# Mutating a Two-Helix Minibinder Against a Bacterial DUF3127 Protein

Target, a bacterial DUF3127 domain-containing protein: MSFDVTGKLVEKFDEQQVNDTFKKREFVIEVSSYNNASTYTDFLKFQLVQDKCALIDNFGVGSSVKVHFNLKGRKWEKDGNTMYFNMLDAWRIENNTDQVSNSFDDGIVVPENEDVPF

Starting binder, 68 residues: SSSDEELEELLDRLYTLMMFYDMVREFKREMEEQPGGEGAVRMAEMIMEDLEEEIEELYEEIREVMEQ

Modelled complex:
């Protein structure tokens, strides 16, 4: 199942040639969310493999991006030990920019009433 | 085609296993620098060995599909 998330690109790591036939690249986005008047921040590290390593070249640190990814995980069990591994396998990266550029008001909505439940 | 879709799925599985292998190898390198990390290093080596076996089996499966 495919997922997506929007955040600020905060780090781009160099491409790594892991062996003769496999290369990867990593990057990190900062995702902020608001819950009950608090801000929560998560830093999410993504993997790009093979030809997808180039996908991040078009984006600079500080950019707002939408990342499409597969969530992958693995369990390892042996001799009474258990380990779980997760990774975020990115396959598309988009600019998170305003789609409307002409004649449309961006809809900067100033709070004009008290739609807060309290 | 069906054969192309099967190959693409196998390659995705292969690259996924390779990513996990590299993740465990990096963990192993970090634990080698830690006092008392010897147990974690041994566990990482066991995980890497199991992944190597799976990767080799997957290479054989890929070869079989390509020979069709």
């Amino acid at each position: 199942m495919s997922f997506d998330v929007t955040g600020k690109l905060v780090e781009k790591f160099d491409e790594q040639q892991v062996n003769d036939t496999f290369k990867k690249r990593e990057f990190v986005i900062e995702v902020s969310s608001y819950n009950n008047a608090s801000t929560y921040t998560d830093f999410l590290k993504f993997q790009l493999v093979q030809d997808k390593c180039a996908l991040i070249d078009n984006f600079g640190v500080g950019s707002s991006v939408k990342v499409h990814f597969n969530l992958k995980g693995r369990k390892w069990e042996k001799d009474g030990n258990t380990m779980y591994f997760n990774m975020l396998d990115a396959w598309r990266i988009e600019n998170n920019t305003d789609q409307v550029s002409n004649s449309f008001d961006d809809g900067i909505v100033v709070p004009e009433n008290e739609d807060v439940p309290f | 085609s069906s054969s192309d879709e099967e190959l693409e799925e196998l390659l995705d599985r292969l690259y996924t296993l390779m990513m996990f292998y590299d993740m465990v190898r990096e963990f192993k390198r970090e634990m080698e620098e830690q006092p008392g990390g010897e147990g974690a290093v041994r566990m990482a080596e066991m995980i890497m060995e199991d992944l190597e076996e799976e990767i080799e089996e997957l290479y054989e499966e890929i070869r079989e599909v390509m020979e069709q």

The site lay mostly on the target's β-strands. The binder's first helix covered a largely hydrophobic patch around target F22, V49, F85 and M87, bordered by K24 and K72. Its second helix lay against target R74, W76, K78 and M83.

All structures and outcomes were computed rather than measured, with each effect judged by comparing predicted interfaces. Each mutant was built on and compared with the template, the best design up to that point.

## Mutant 1: L51→F

With L51→F, the modelled interface improved greatly. On the second helix, leucine had packed only against target R74, whereas phenylalanine also reached target F85. The larger ring probably filled space between the arginine and its aromatic neighbour. This mutant became the template.

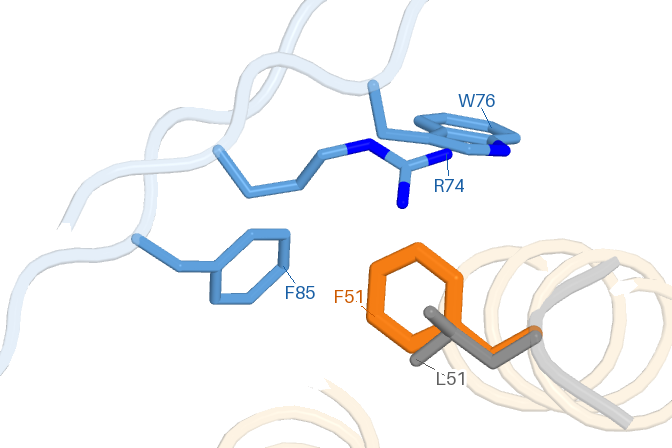
L51→F beside target R74, W76 and F85, with the old side chain in gray, the new in orange and target residues in blue. Throughout, dashed lines are the polar contacts of just the one model drawn; the discussion ignores those that don't recur across predictions.

## Mutant 2: Y15→D

Y15→D made the modelled interface deteriorate. On the first helix, tyrosine had touched target F22, V49 and Q50 and hydrogen-bonded to Q50. Aspartate kept that bond but no longer reached V49. A short, charged side chain was probably a poor cover for this nonpolar surface.

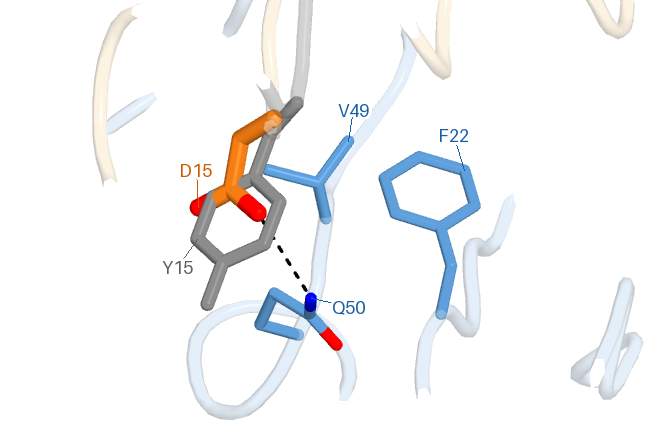
Y15→D with target F22, V49 and Q50.

## Mutant 3: I47→A

The modelled interface stayed about the same after I47→A. Isoleucine had rested on target W76, M83 and F85, while alanine touched only W76. Binder M23 and F27 picked up contacts with F85 and M83 respectively, which may have compensated. The template kept I47.

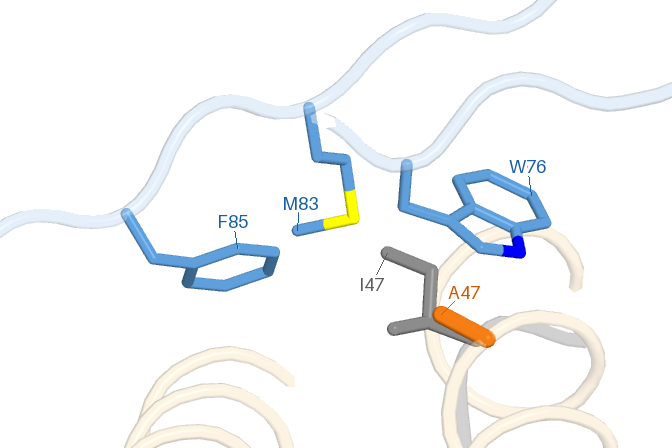
I47→A with target W76, M83 and F85.

## Mutant 4: D22→L/E56→A

D22→L/E56→A left the modelled interface essentially unchanged. Binder D22 had touched target V18 and formed a salt bridge with target K24. Leucine instead packed against target V18, F22 and K24, and binder E26 also lost its bridge to K24. The added packing may have offset the lost charge pairs. Binder position 56 had no stable contact in either form, and neither mutation was kept.

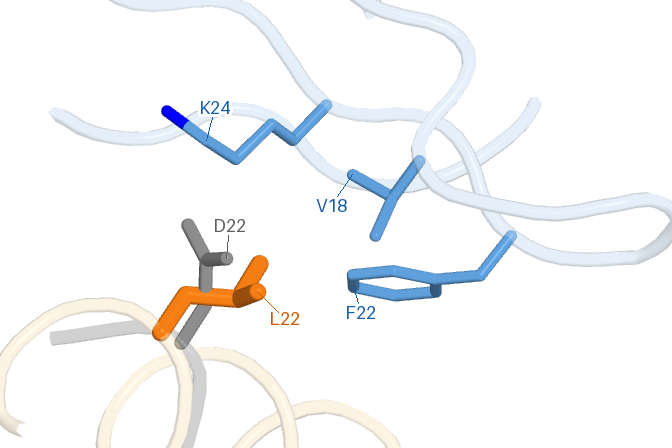
D22→L with target V18, F22 and K24.

## Mutant 5: M18→Y

The modelled interface deteriorated with M18→Y. Both side chains packed against target F22, so the ring brought no new partner. Nearby, binder M19 shifted from target K24 toward V49 and D89, but the contacts did not clearly explain the decline.

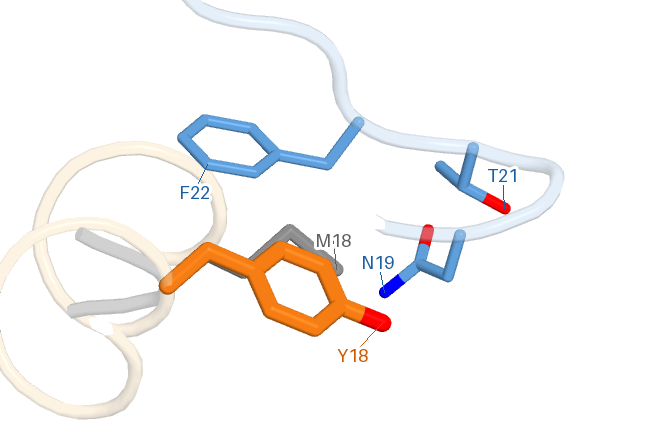
M18→Y with target N19, T21 and F22.

## Mutant 6: E60→R

E60→R made no appreciable difference to the modelled interface. Neither side chain made lasting contact with the target, which probably explains why a charge reversal on this part of the second helix mattered so little. The template retained E60.

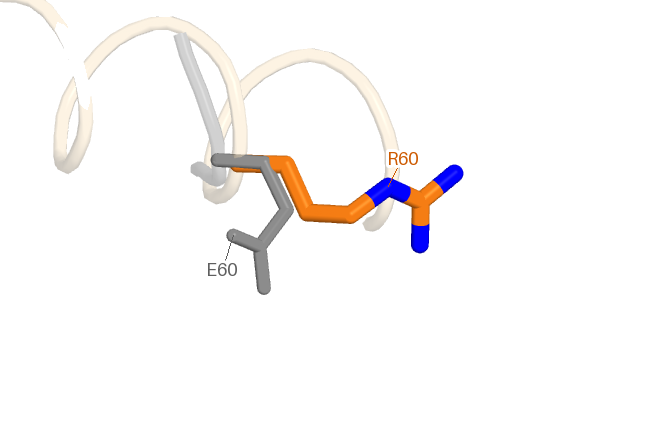
E60→R, with no target residue near enough to be drawn.

## Mutant 7: Y15→D/M18→Y

Under Y15→D/M18→Y, the modelled interface deteriorated, as it had with each mutation alone. Binder D15 held on to target Q50 but lost the tyrosine's packing on target F22 and V49. Binder Y18 still touched F22, evidently without making up for that loss.

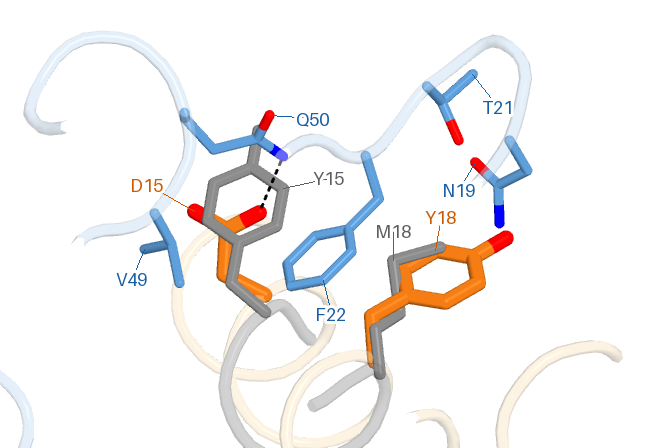
Y15→D/M18→Y with target N19, T21, F22, V49 and Q50.

## Mutant 8: E5→R/D22→L

The modelled interface held steady with E5→R/D22→L. Binder position 5 had no stable target contact before or after. Leucine again replaced the salt bridge to target K24 with packing, and it kept the contact with target V18. The exchange again appeared roughly even, and the template stayed as it was.

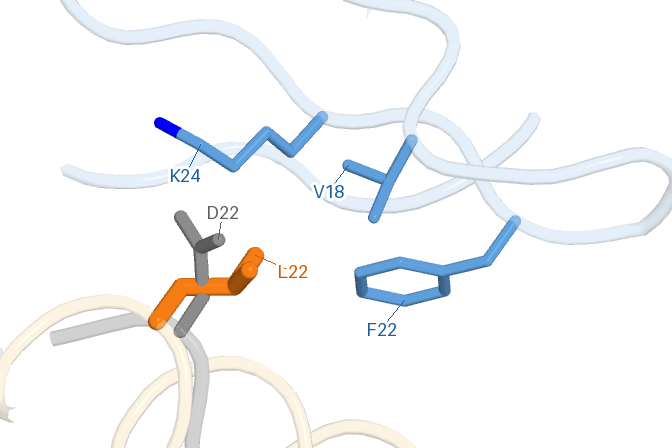
D22→L with target V18, F22 and K24.

## Mutant 9: I47→S

I47→S caused the modelled interface to deteriorate sharply. The binder took up a different pose, in which serine had left target W76, M83 and F85 and merely grazed target F22. Since alanine had been tolerated here, the likely problem was a polar hydroxyl on a hydrophobic patch, more than the loss of bulk.

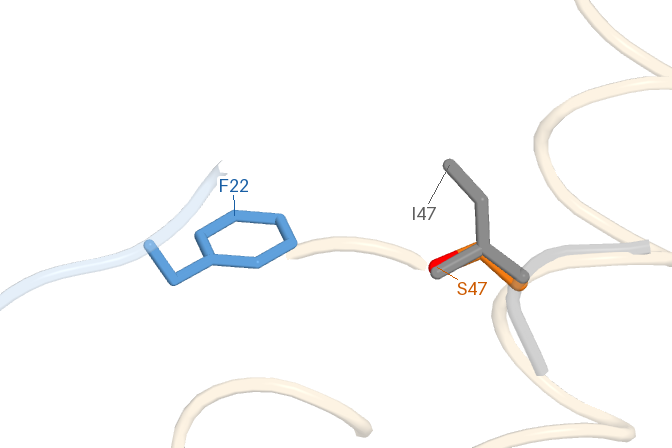
I47→S near target F22, with the old binder laid onto the new pose.

## Mutant 10: T16→S

After T16→S, the modelled interface deteriorated. On the first helix, threonine had hydrogen-bonded to target K72 and packed against K72 and M87. Serine preserved the bond but lost the packing, suggesting that threonine's methyl group was useful.

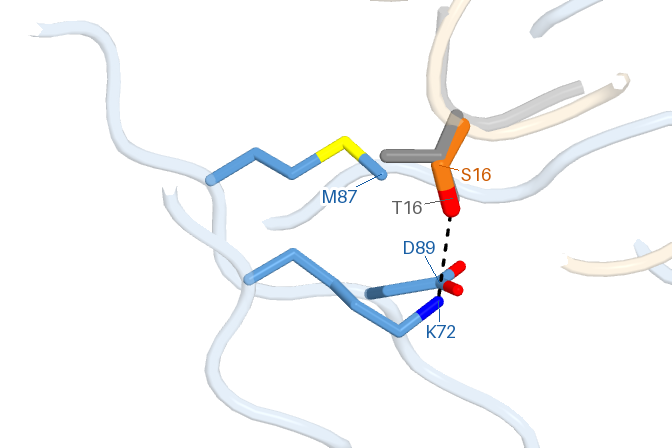
T16→S with target K72, M87 and D89.

## Mutant 11: T16→D

T16→D led to a deterioration of the modelled interface. Aspartate formed a salt bridge with target K72, but it lost the contact with target M87 and sat near the like charge of target D89. Binder D12 also lost its own bridge to K72, so the new charge pair apparently just replaced an existing one. Both substitutions at this position had given up the M87 packing.

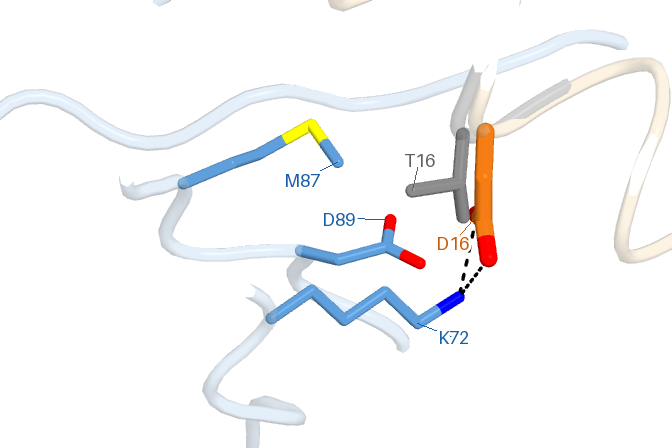
T16→D with target K72, M87 and D89.

## Mutant 12: D22→L/V24→A

The modelled interface improved with D22→L/V24→A. Binder L22 packed on target V18 and K24 at the cost of the salt bridge, and binder A24 touched target F85 as valine had. Between them, binder M23 gained contacts with target F85 and M87.

The smaller alanine may have let the helix settle more closely. D22→L had made little difference in its earlier pairings, but V24→A was never tested alone, so the gain could be assigned only to the pair. Both mutations entered the template.

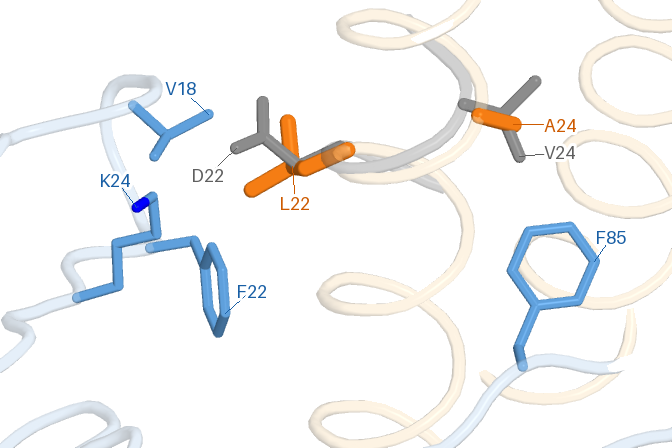
D22→L/V24→A with target V18, F22, K24 and F85.

## Mutant 13: M46→Y/D50→K

With M46→Y/D50→K, the modelled interface deteriorated severely, and the binder could no longer be placed reliably. Binder M46 had packed on target W76 and K78, while binder D50 had hydrogen-bonded to W76 and formed a salt bridge with K78. Lysine could have repelled K78 and tyrosine could have crowded the site, but their effects were not separated.

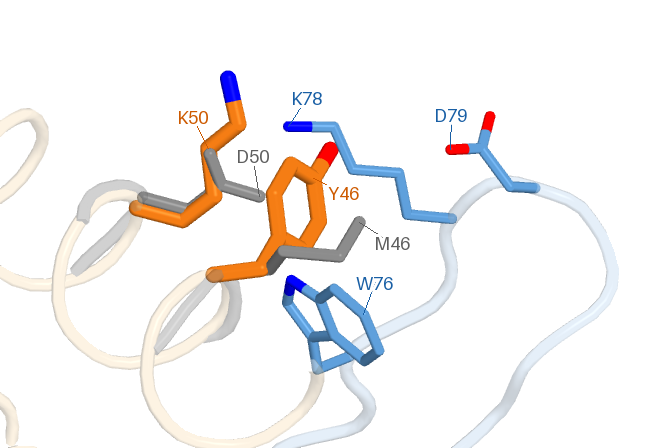
M46→Y/D50→K laid onto the earlier design's pose, with target W76, K78 and D79.

## Mutant 14: I47→M

The modelled interface deteriorated on making I47→M. Methionine touched target W76, M83 and F85 just as isoleucine had, but binder F27 lost its contact with M83. The longer, more flexible chain may have disturbed its neighbours in a way that compact alanine had not.

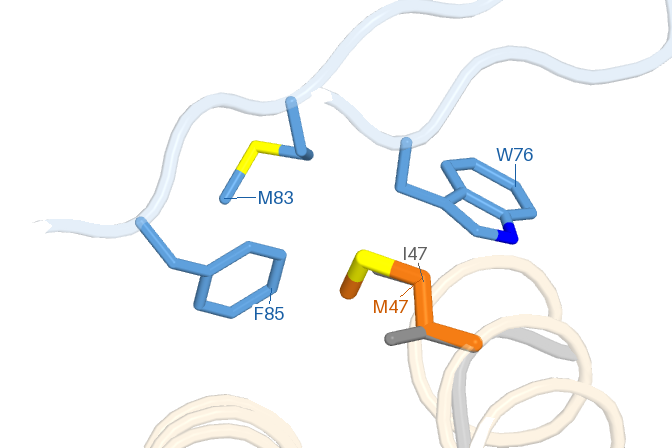
I47→M with target W76, M83 and F85.

## Mutant 15: M23→L

M23→L brought a deterioration in the modelled interface. Methionine had spanned target F85 and M87, whereas leucine reached only F85. The shorter, branched side chain probably could not cover both.

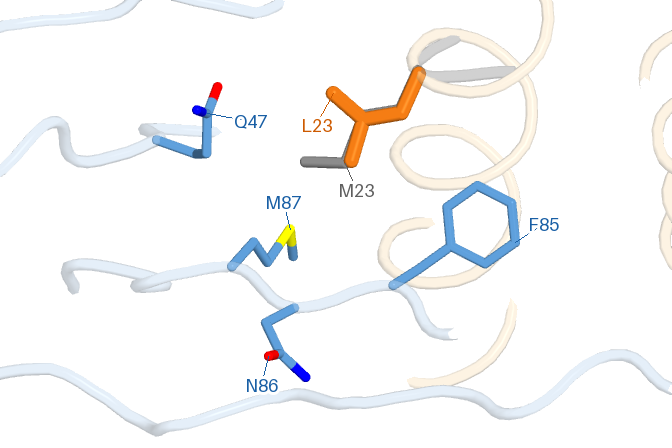
M23→L with target Q47, F85, N86 and M87.

## Mutant 16: M18→Q/F20→Y

Little changed in the modelled interface with M18→Q/F20→Y. Binder Q18 packed on target F22 as methionine had. Binder Y20 gained a hydrogen bond to the backbone of target G73 and still touched G73, R74 and F85, but lost phenylalanine's contacts with K72, N86 and M87. The bond may have balanced the lost packing, although neither mutation was tested alone. The pair was not carried forward.

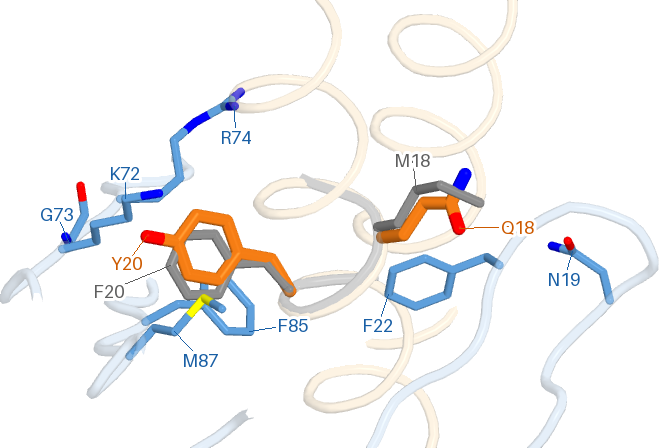
M18→Q/F20→Y with target N19, F22, K72, G73, R74, F85 and M87.

## Mutant 17: L22→V

L22→V left the modelled interface much as it was. Valine packed against target V18 and K24 just as leucine had, suggesting that either aliphatic side chain could serve here. The template kept L22.

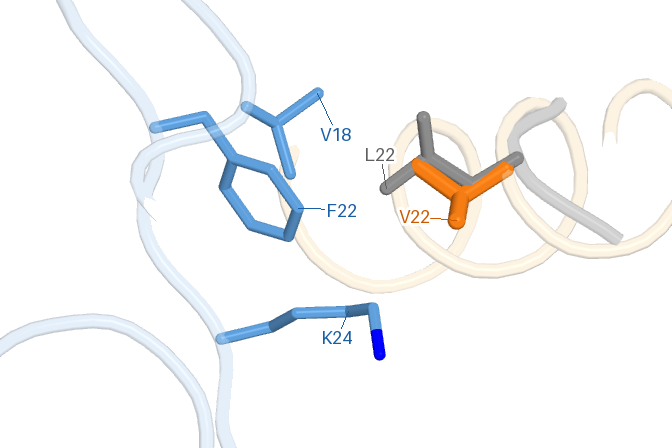
L22→V with target V18, F22 and K24.

## The final design

The best design was mutant 12, which carried D22→L/V24→A/L51→F. Its modelled interface was greatly improved over the start and was predicted with confidence.

Final binder: SSSDEELEELLDRLYTLMMFYLMAREFKREMEEQPGGEGAVRMAEMIMEDFEEEIEELYEEIREVMEQ

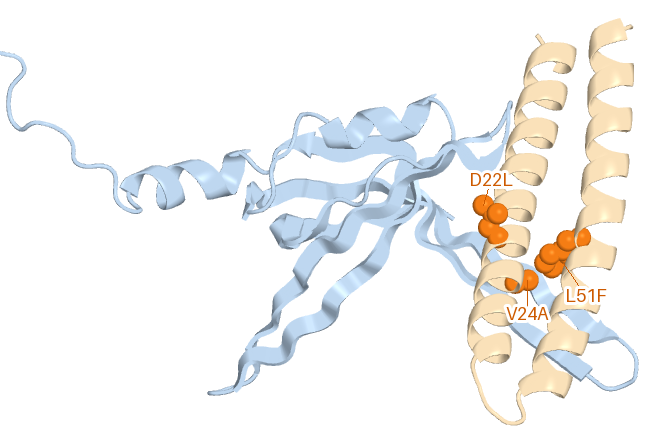
The final complex, with the target in pale blue, the binder in pale orange and the side chains that differ from the start as orange spheres.

## What this target wants from a binder

The predictions favored close nonpolar packing around target F85, M87 and W76. The clearest single gain came from an aromatic ring at binder position 51, which in the final design touched target R74, W76 and F85. Binder position 47 suited a compact nonpolar residue, isoleucine or alanine, and position 23 suited a methionine long enough to span target F85 and M87.

Along the first helix, the predictions favored binder Y15 over target F22 and V49, and binder T16 for both bonding and packing. Leucine or valine at binder position 22 worked alongside alanine at 24. Binder M19 and F20 made broad contacts in the middle of the site, though M19 was never varied and F20 changed only in a pair. Around the edge, binder D12, D50 and E54 paired with target K72, K78 and R74, but their individual contributions were not tested.

The changes to avoid, according to the predictions, were serine or methionine at binder position 47, aspartate at 15, serine or aspartate at 16, tyrosine at 18, leucine at 23, and tyrosine at 46 combined with lysine at 50. Mutations away from the interface offered no evident gain.